Mutating a nanobody against YlbN

The target is the uncharacterized protein YlbN from Bacillus subtilis: MKWTIYQLHQMPKQSFEFDETVELNELTKLNSDIRRISPVRVKGRADIKSKQVSFDFTISGEMLLPCSRTLVDVPYPFEISTKELFIFHHTDDIEDDDVHIVEDDTIDITPIVKEEILLEIPMQIFCESEQEKGAAPQEGKDWQVISEEDKKNQVDPRLAALEKLLKQDDES

The starting nanobody, numbered sequentially rather than by an antibody scheme, is: QLQLVESGGGLVQAGGSLRLSCTASGFLGRMGWFRQGPGKEREFVASISSSGTNPYYADSVKGRFTISRDNAKNTLYLQMNSLKSEDTAVYYCAARLTDGPRFEGRYAYWGKGTRVTVSS

Structure prediction before any mutation:
């Protein structure tokens, strides 16, 4: 999913929508916990200005991840929303935390899609039988210190994947 | 699977210098250094874009630390000068697939860390 700056500036409405399905099977090589990944739907909108382009899109699909206890494959559906800002010219705000700097006159969101999926992978995942048994009201694992109400309030899977990345050596 | 391996940690006296290295098993986008001191949360130290031309530093290390990378060797460096006891920490190499905008943002790849101890 790639555009040149020239193509973007030729667009008649200074915006466009996209809804594409991509095969990202190389993710299984980037993270071996991904046993399989479905086709990934990338749907969103780009808004084009003279010195910047903003993308607002969702990434959805399903991956098979091993149960942390049994290693049985668990279906993990995902839907990730992100906003990405690309600027064409360095200003006083160079290296802003929320800005991509376009160096080669090309914008490619596919690497961003891959990265968001990798960050979505939860620290721990359990098969349905493990979820039904003693772990239903509490996971019983140390990676999750939130209360049952906080668990019902939906821990973002991206937060769980980030937590896994931050605490690879934390065992308890 | 992509791996990051840090090296160059050790014991150094205050005011001294140390250079950390991180070797990646393949090409990556933005790379950076994070650290976790005793009893503290992990904090951002520095990052650099895939081209090696756009470094960014935490205020606490700006002017003392220099980040660089050698893409021919897939190696990230942190030159640490004028070390203080506050710089004592485990230093982690981290990387993204992209040159993502967030200097303290989410990194998908992490090393196991290298220990730096600054003695007075």
């Amino acid at each position: 999913m790639k555009w040149t700056i020239y193509q973007l500036h030729q667009m008649p409405k200074q915006s466009f929508e996209f809804d594409e399905t991509v095969e990202l099977n190389e993710l299984t090589k980037l993270n071996s916990d991904i046993r399989r990944i479905s086709p990934v739907r990338v749907k969103g909108r780009a808004d084009i200005k003279s010195k910047q382009v903003s993308f607002d899109f969702t990434i959805s699909g399903e991956m098979l991840l091993p149960c942390s206890r049994t290693l049985v494959d668990v279906p993990y559906p995902f839907e990730i929303s992100t906003k990405e800002l690309f600027i064409f010219h360095h200003t006083d705000d160079i290296e802003d935390d929320d800005v991509h700097i376009v160096e080669d006159d090309t914008i490619d969101i596919t690497p961003i899609v891959k990265e968001e999926i990798l960050l979505e992978i939860p620290m721990q995942i359990f098969c349905e039988s493990e979820q039904e048994k003693g772990a239903a009201p509490q996971e019983g694992k140390d990676w999750q210190v939130i209360s049952e109400e906080d668990k019902k309030n939906q821990v973002d899977p991206r937060l769980a994947a980030l937590e896994k990345l931050l605490k690879q050596d934390d065992e308890s | 699977q992509l791996q990051l391996v840090e090296s160059g940690g050790g014991l150094v006296q205050a005011g001294g210098s140390l250079r950390l290295s991180c070797t990646a098993s393949g090409f990556l986008g933005r790379m950076g250094w994070f650290r976790q001191g005793p009893g503290k949360e992990r904090e951002f130290v520095a990052s650099i874009s895939s081209s090696g031309t756009n470094p960014y530093y935490a205020d606490s290390v700006k002017g003392r630390f220099t980040i660089s990378r050698d893409n021919a060797k897939n190696t990230l460096y942190l030159q640490m000068n004028s070390l203080k006891s506050e710089d004592t920490a485990v230093y982690y190499c981290a990387a993204r697939l992209t040159d993502g905008p967030r200097f303290e943002g989410r990194y998908a790849y992490w090393g196991k860390g290298t220990r730096v101890t600054v003695s007075s």

Every structure here, and every verdict on whether binding rises, falls or holds, is computed rather than measured.

Q: Does Leu97Thr, in the binder's CDR3 loop, improve binding, or is it a liability?

A: It is a predicted liability, so the starting design remains the parent, the best design so far and the basis of the next trial. The binder's Leu97 rests against target Leu30, Lys114, Glu115 and Leu118, and its backbone hydrogen-bonds to Glu115. Threonine keeps that bond and adds another to the same glutamate, but loses the other three partners as the pose shifts. An extra polar bond seems poor compensation for leucine's nonpolar reach.

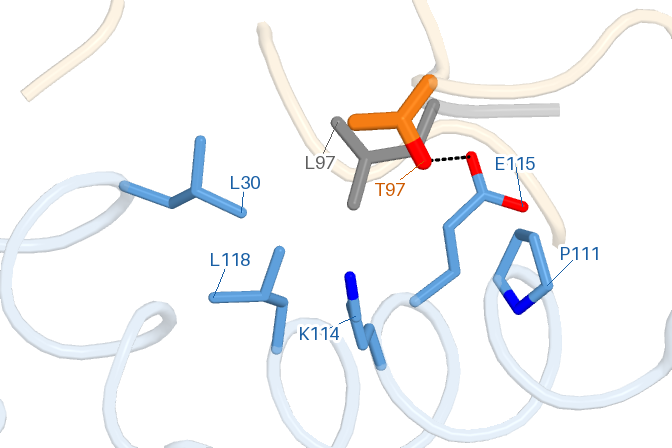
Leu97Thr is shown with target Leu30, Lys114, Glu115 and Leu118, with the old side chain gray, the new one orange and the target's residues blue. Each close-up shows one of several predicted models, with close polar atoms joined by dashes; the text goes by what most predictions agree on, which may be fewer bonds.

Q: Good or bad for binding: Leu97His, at the same position?

A: Bad, by prediction, and the parent keeps its leucine. With histidine, the binder cannot be placed reliably on the target, so there are no new contacts to interpret. A flat, polar ring may be a poor substitute for an aliphatic side chain beside target Leu30 and Leu118.

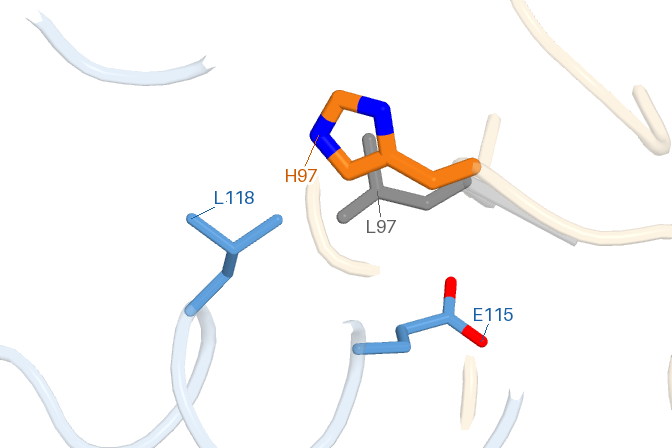
Leu97His is shown with target Glu115 and Leu118.

Q: Should Arg102Asn, further along CDR3, be considered a gain-of-binding variant?

A: No, predicted binding is about the same, and the parent stays. The arginine only grazes target Asp97, and asparagine similarly brushes Asp96 and Asp97. In a shifted pose, binder Arg30 gains a salt bridge to target Asp96, while binder Thr98 loses its hydrogen bond to target Glu115. Despite its acidic surroundings, the charge at 102 appears to contribute little in this parent.

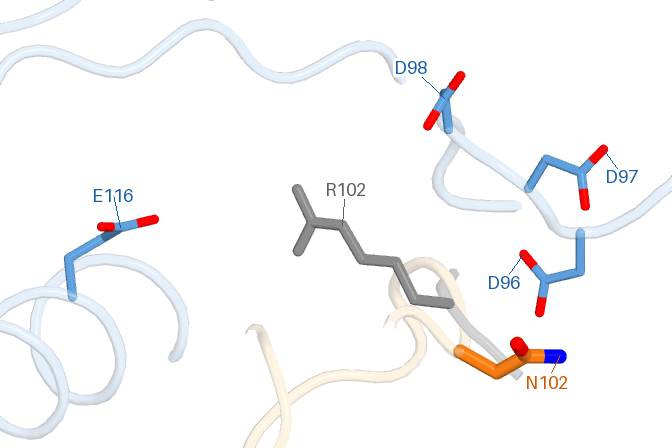
Arg102Asn is shown with target Asp96, Asp97, Asp98 and Glu116.

Q: Is Pro101Arg likely to improve, impair or maintain binding?

A: It probably impairs predicted binding, though with some doubt, and it is not kept. The binder's Pro101 lies along the target loop from Asp97 to His100. Arginine instead reaches target Thr91 and Ile101 and makes a backbone hydrogen bond with Val99. The pose moves, and although contacts form elsewhere, binder Arg106 loses its salt bridge to target Glu116 and binder Tyr109 its hydrogen bond to target Leu30. Accommodating the long side chain may cost more than it brings.

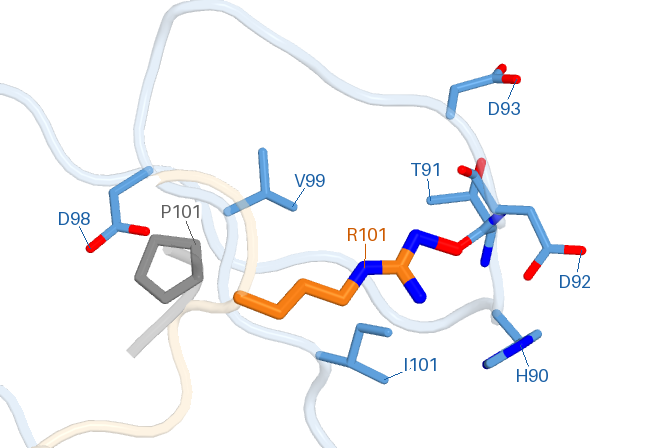
Pro101Arg is shown with target Thr91, Asp98, Val99 and Ile101.

Q: Does Ala108Trp, near the end of CDR3, weaken or strengthen binding to the target?

A: It weakens modelled binding and is dropped. Alanine sits just within reach of target Leu118 and Leu119, on a helix, while the tryptophan variant finds no dependable pose. A nonpolar side chain should suit those leucines, but the rigid indole may be too bulky for the space.

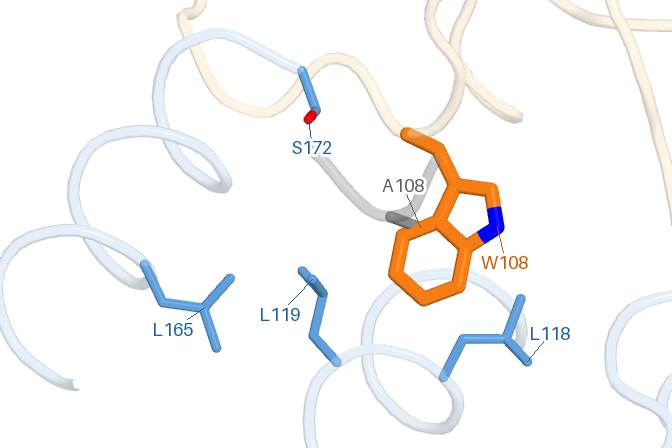
Ala108Trp is shown with target Leu118, Leu119, Leu165 and Ser172.

Q: Does Tyr107Ala improve binding, or is it a liability?

A: Neither; it is predicted to be neutral, and the parent is unchanged. The tyrosine makes only glancing contact with target Leu119, and alanine has no lasting partner. The pose shifts, with binder Leu97 easing off target Lys114 and Glu115 and binder Asn54 meeting target Ile94. The aromatic ring looks dispensable here.

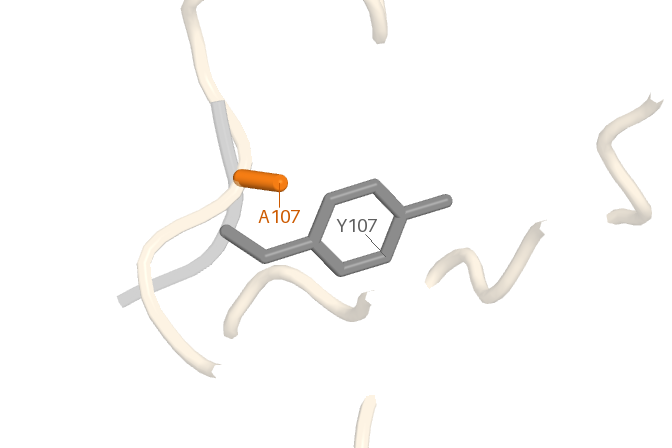
Tyr107Ala is shown with no target residue close enough to draw.

Q: Good or bad for binding: Leu97Arg?

A: Bad, with a large predicted loss, so leucine stays. Arginine could in principle pair with target Glu115, but the variant yields no trustworthy complex. It would also put a positive charge near target Lys114 and the leucines that binder Leu97 touches. Threonine, histidine and arginine all fall short, which suggests that this position needs nonpolar packing.

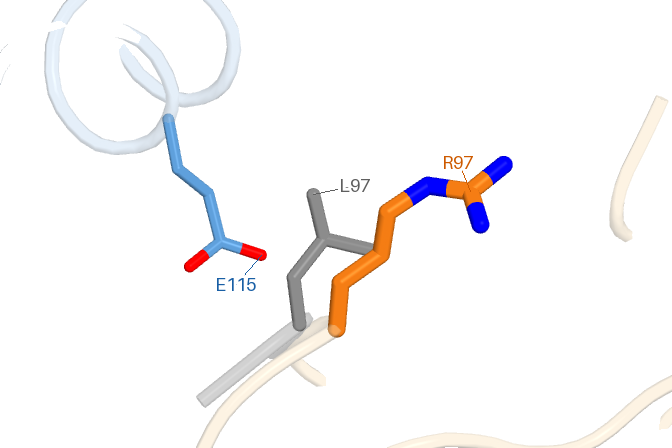
Leu97Arg is shown with target Glu115.

Q: Should the double mutant Tyr107Val and Ala108Leu be considered a gain-of-binding variant?

A: Yes, it gains a great deal of predicted binding and becomes the parent. Where alanine hardly reaches target Leu118 and Leu119, the binder's new Leu108 packs against both. Val107 has no consistent contact in this model. As the pose adjusts, binder Thr98 adds a backbone hydrogen bond to target Glu115, and binder Phe103 leaves target Asp97. Leucine, smaller and more flexible than tryptophan, plausibly fits the nonpolar patch well. The mutations arrive together, however, so neither can take the credit alone.

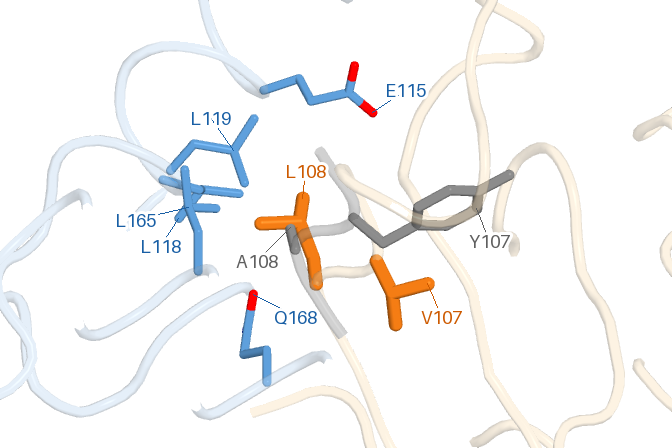
Tyr107Val and Ala108Leu are shown with target Glu115, Leu118 and Leu119.

Q: Is Thr98Ser likely to improve, impair or maintain binding?

A: It improves computed binding and is carried forward. Serine is threonine without a methyl group. It still sits against target Pro111 and Ile112 and keeps both backbone and side-chain hydrogen bonds to Glu115, giving up only the packing on that glutamate. In the binder's CDR2 loop, Ser49 and Thr53 gain hydrogen bonds to target Glu103, while binder Gln1 loses one to target Ser32. The smaller side chain may let the loops settle more favorably.

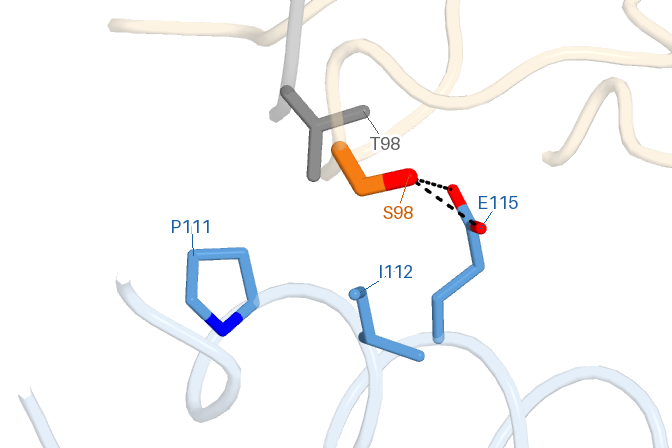
Thr98Ser is shown with target Pro111, Ile112 and Glu115.

Q: Does Gly100Ala weaken or strengthen binding to the target?

A: Neither; predicted binding is steady, and the parent keeps glycine. Glycine just skims target His100, whereas alanine leans on both Asp98 and His100. Next door, however, binder Pro101 loses contact with target Asp97 and Asp98, and binder Ser98 leaves target Pro111. The added methyl seems merely to redistribute the packing.

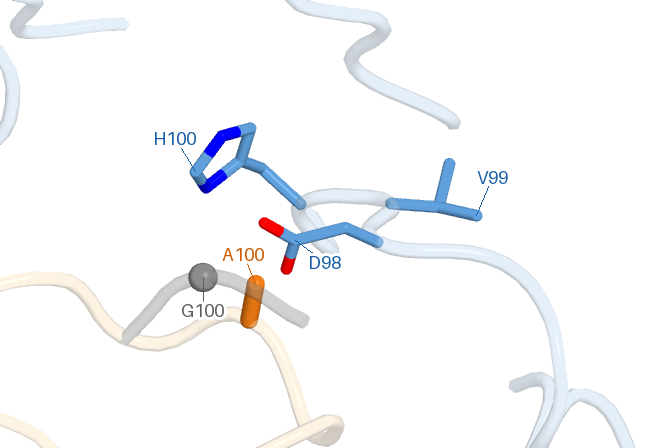
Gly100Ala is shown with target Asp98, Val99 and His100.

Q: Does Pro101Ala improve binding, or is it a liability?

A: Neither; the prediction is neutral, and proline stays. Unlike proline, alanine has a backbone NH to offer. In a shifted pose, packing along target Asp97 to His100 gives way to backbone hydrogen bonds with target Val99, Lys167 and Gln168, plus packing on the last two. Binder Arg102 and Arg106 lose their salt bridges to target Asp98 and Glu116, so gains and losses may cancel.

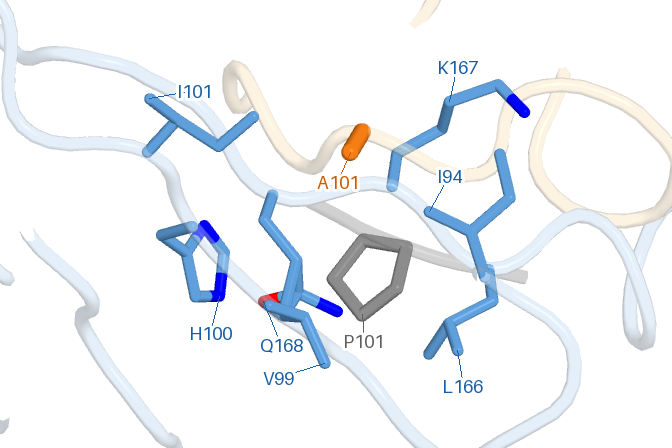
Pro101Ala is shown with target Val99, His100, Lys167 and Gln168.

Q: Good or bad for binding: Gly105Leu, also in CDR3?

A: Bad, and by a wide predicted margin, so it is discarded. The glycine has no persistent target contact, yet with leucine no reliable pose emerges. The contacts do not explain this. Perhaps a branched, nonpolar side chain here disturbs the way the loop presents its other residues.

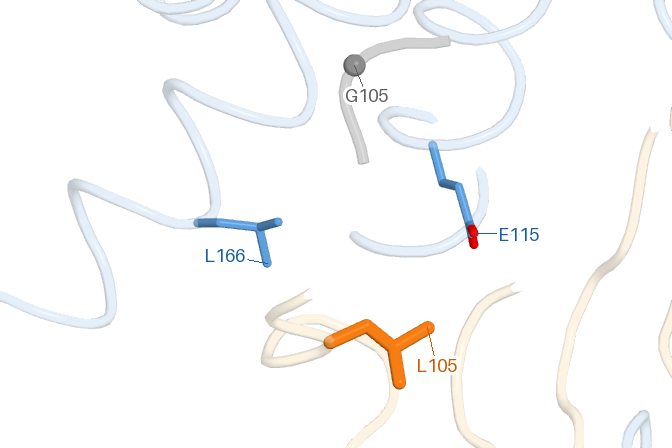
Gly105Leu is shown with target Glu115 and Leu166.

Q: Should Ser51Gln in CDR2, together with Arg106Gly in CDR3, be considered a gain-of-binding variant?

A: No, modelled binding is about the same, and neither mutation is kept. Glutamine replaces serine's hydrogen bond to target Glu103 with simple packing. Glycine gives up arginine's salt bridge to target Glu116 and most of its contact with Leu119. New contacts elsewhere, including a backbone hydrogen bond between binder Gln1 and target Lys29, may compensate. The salt bridge appears expendable in this combination, though the two effects cannot be separated.

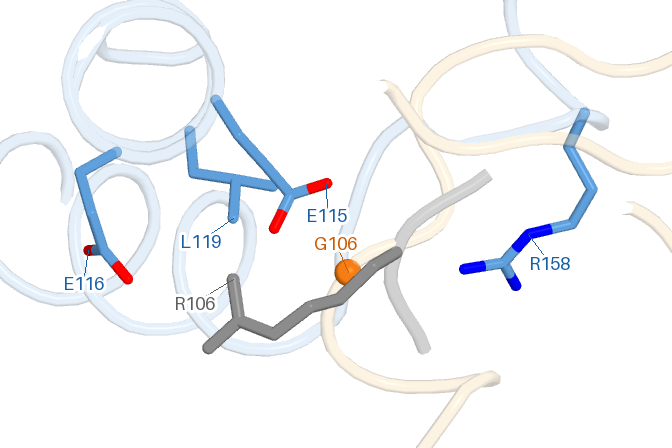
Arg106Gly is shown with target Glu115, Glu116, Leu119 and Arg158.

Q: Is Arg106Trp likely to improve, impair or maintain binding?

A: It is expected to impair binding, and the parent keeps arginine. The binder takes a different pose, in which residue 106 leaves target Glu116 and Leu119 for a surface that includes Arg35, Leu64, Val72, Asp73 and Trp143. Extensive new contacts need not mean a better design. Since glycine is tolerated in the preceding pair, tryptophan's bulk or its preference for another surface is a likelier cause than lost charge alone.

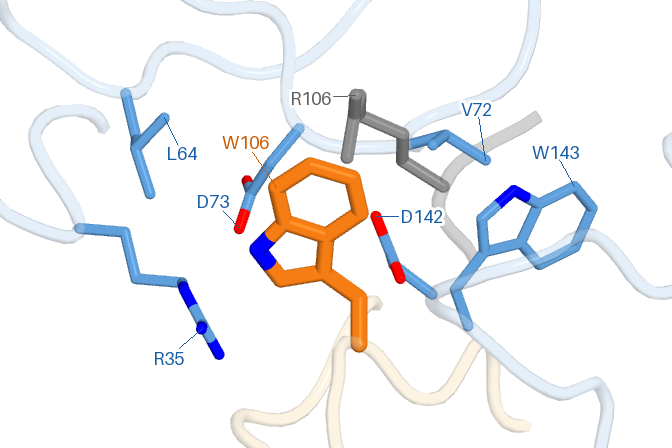
Arg106Trp is shown with target Arg35, Leu64, Val72, Asp73 and Trp143.

Q: Does Val107Ala weaken or strengthen binding to the target?

A: It weakens predicted binding, so valine stays. Valine at most brushes target Leu119, and alanine makes no stable contact, so direct contacts explain little. Nearby, binder Tyr109 loses its hydrogen bond to the backbone of target Leu30. Alanine is a neutral replacement for tyrosine in the starting design but falls short of valine in this parent, where valine may help support the end of the loop.

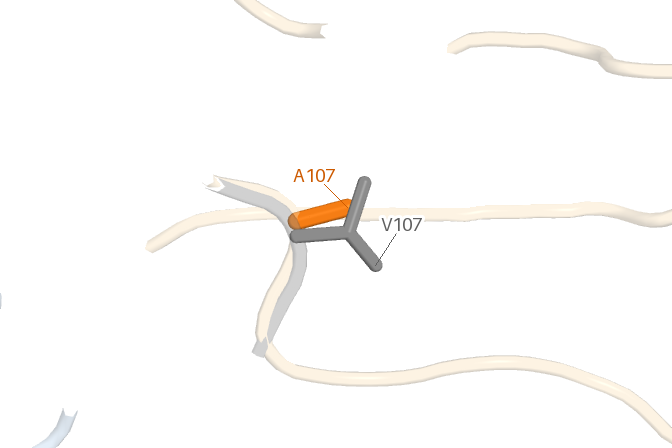
Val107Ala is shown with no target residue near enough to draw.

Q: Does Ser51Asp improve binding, or is it a liability?

A: It is a computed liability and is not adopted. The serine hydrogen-bonds to target Glu103, whereas aspartate finds no steady partner. The pose shifts, and binder Ser49 and Thr53 also lose their bonds to that glutamate. Repulsion between carboxylates is a reasonable inference, and it fits the tolerance of uncharged glutamine in the earlier pair.

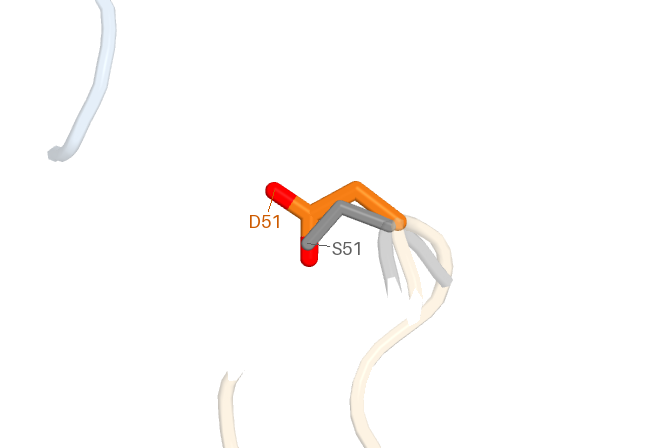
Ser51Asp is shown with no target residue close enough to include.

Q: Good or bad for binding: Gly105Glu?

A: Good, though the predicted gain is slight, and this becomes the parent. Where glycine has no regular contact, glutamate lightly touches target Leu119 in a shifted pose, which hardly accounts for the result. It does show that glycine is not required. Set beside the leucine trial, it suggests that a side chain here does better if it is comfortable in water.

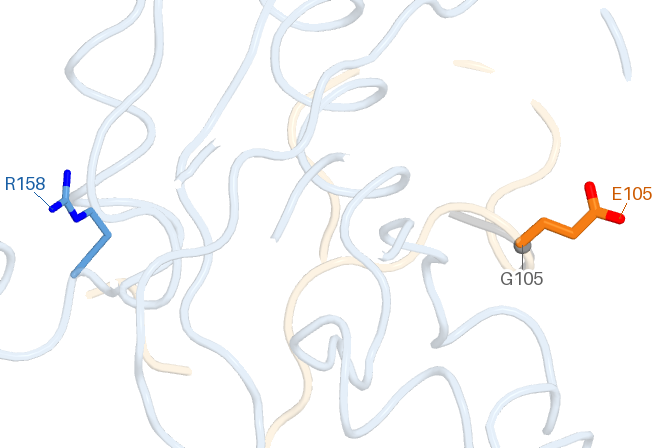
Gly105Glu is shown with target Arg158.

Q: Should Pro101Ala, now made in the parent carrying Glu105, be considered a gain-of-binding variant?

A: No, predicted binding is again neutral, and proline is retained. The pose shifts, and packing along target Asp97 to His100 is exchanged for backbone hydrogen bonds to Asp98 and Val99. Binder Asn54 and Tyr56 pick up target His90, while binder Arg102 loses its backbone bond with target Asp97. This target loop seems to accept either proline's packing or alanine's backbone bonding.

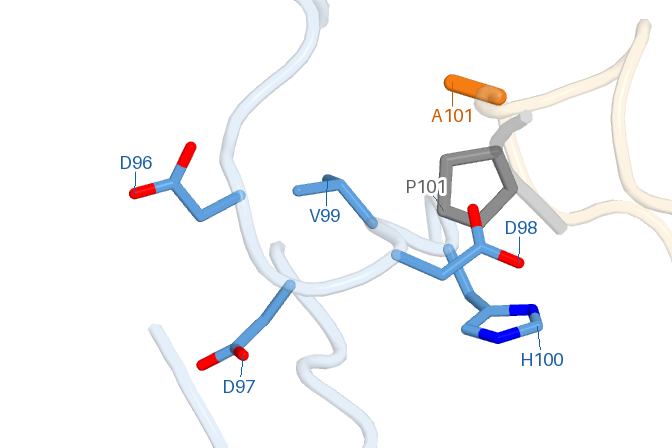
Pro101Ala is shown with target Asp96, Asp97, Asp98, Val99 and His100.

The best design overall carries Thr98Ser, Gly105Glu, Tyr107Val and Ala108Leu. It is predicted to bind far better than the start, and its interface is modelled with confidence.

Its sequence is: QLQLVESGGGLVQAGGSLRLSCTASGFLGRMGWFRQGPGKEREFVASISSSGTNPYYADSVKGRFTISRDNAKNTLYLQMNSLKSEDTAVYYCAARLSDGPRFEERVLYWGKGTRVTVSS

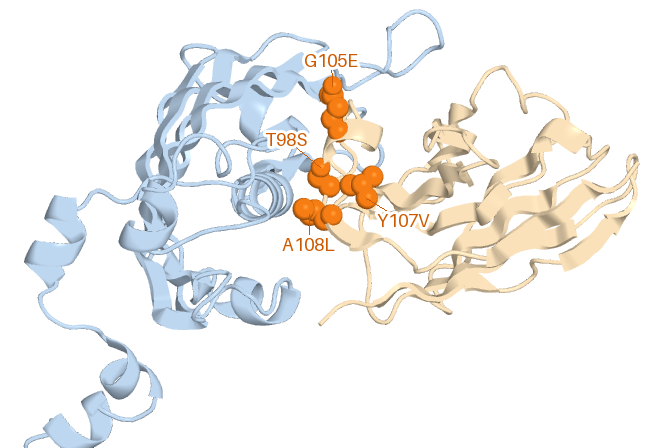
The whole final complex is shown with the target pale blue, the binder pale orange and the side chains that differ from the start as orange spheres.

What does YlbN want from a binder? The predictions favor a CDR3 that lays aliphatic side chains against the helical stretch from target Pro111 to Leu119 and surrounds target Glu115 with polar partners. On the binder, that means leucine at 97, a small hydroxyl side chain at 98, with serine ahead of threonine, and leucine at 108 together with valine at 107. Binder Arg96, which no trial varies, forms a salt bridge with target Glu115. Binder Arg106 pairs with target Glu116, though that bridge appears not to be essential.

Around this core, the favored design offers hydroxyl groups from binder Ser49, Ser51 and Thr53 to target Glu103, and places binder Pro101 and Arg102 along the target's acidic loop, where alanine serves about as well as the proline. Glutamate at binder position 105 helps slightly. The predictions argue against polar or charged replacements at binder position 97, a negative charge at 51, leucine at 105, tryptophan at 106 or 108, and probably arginine at 101.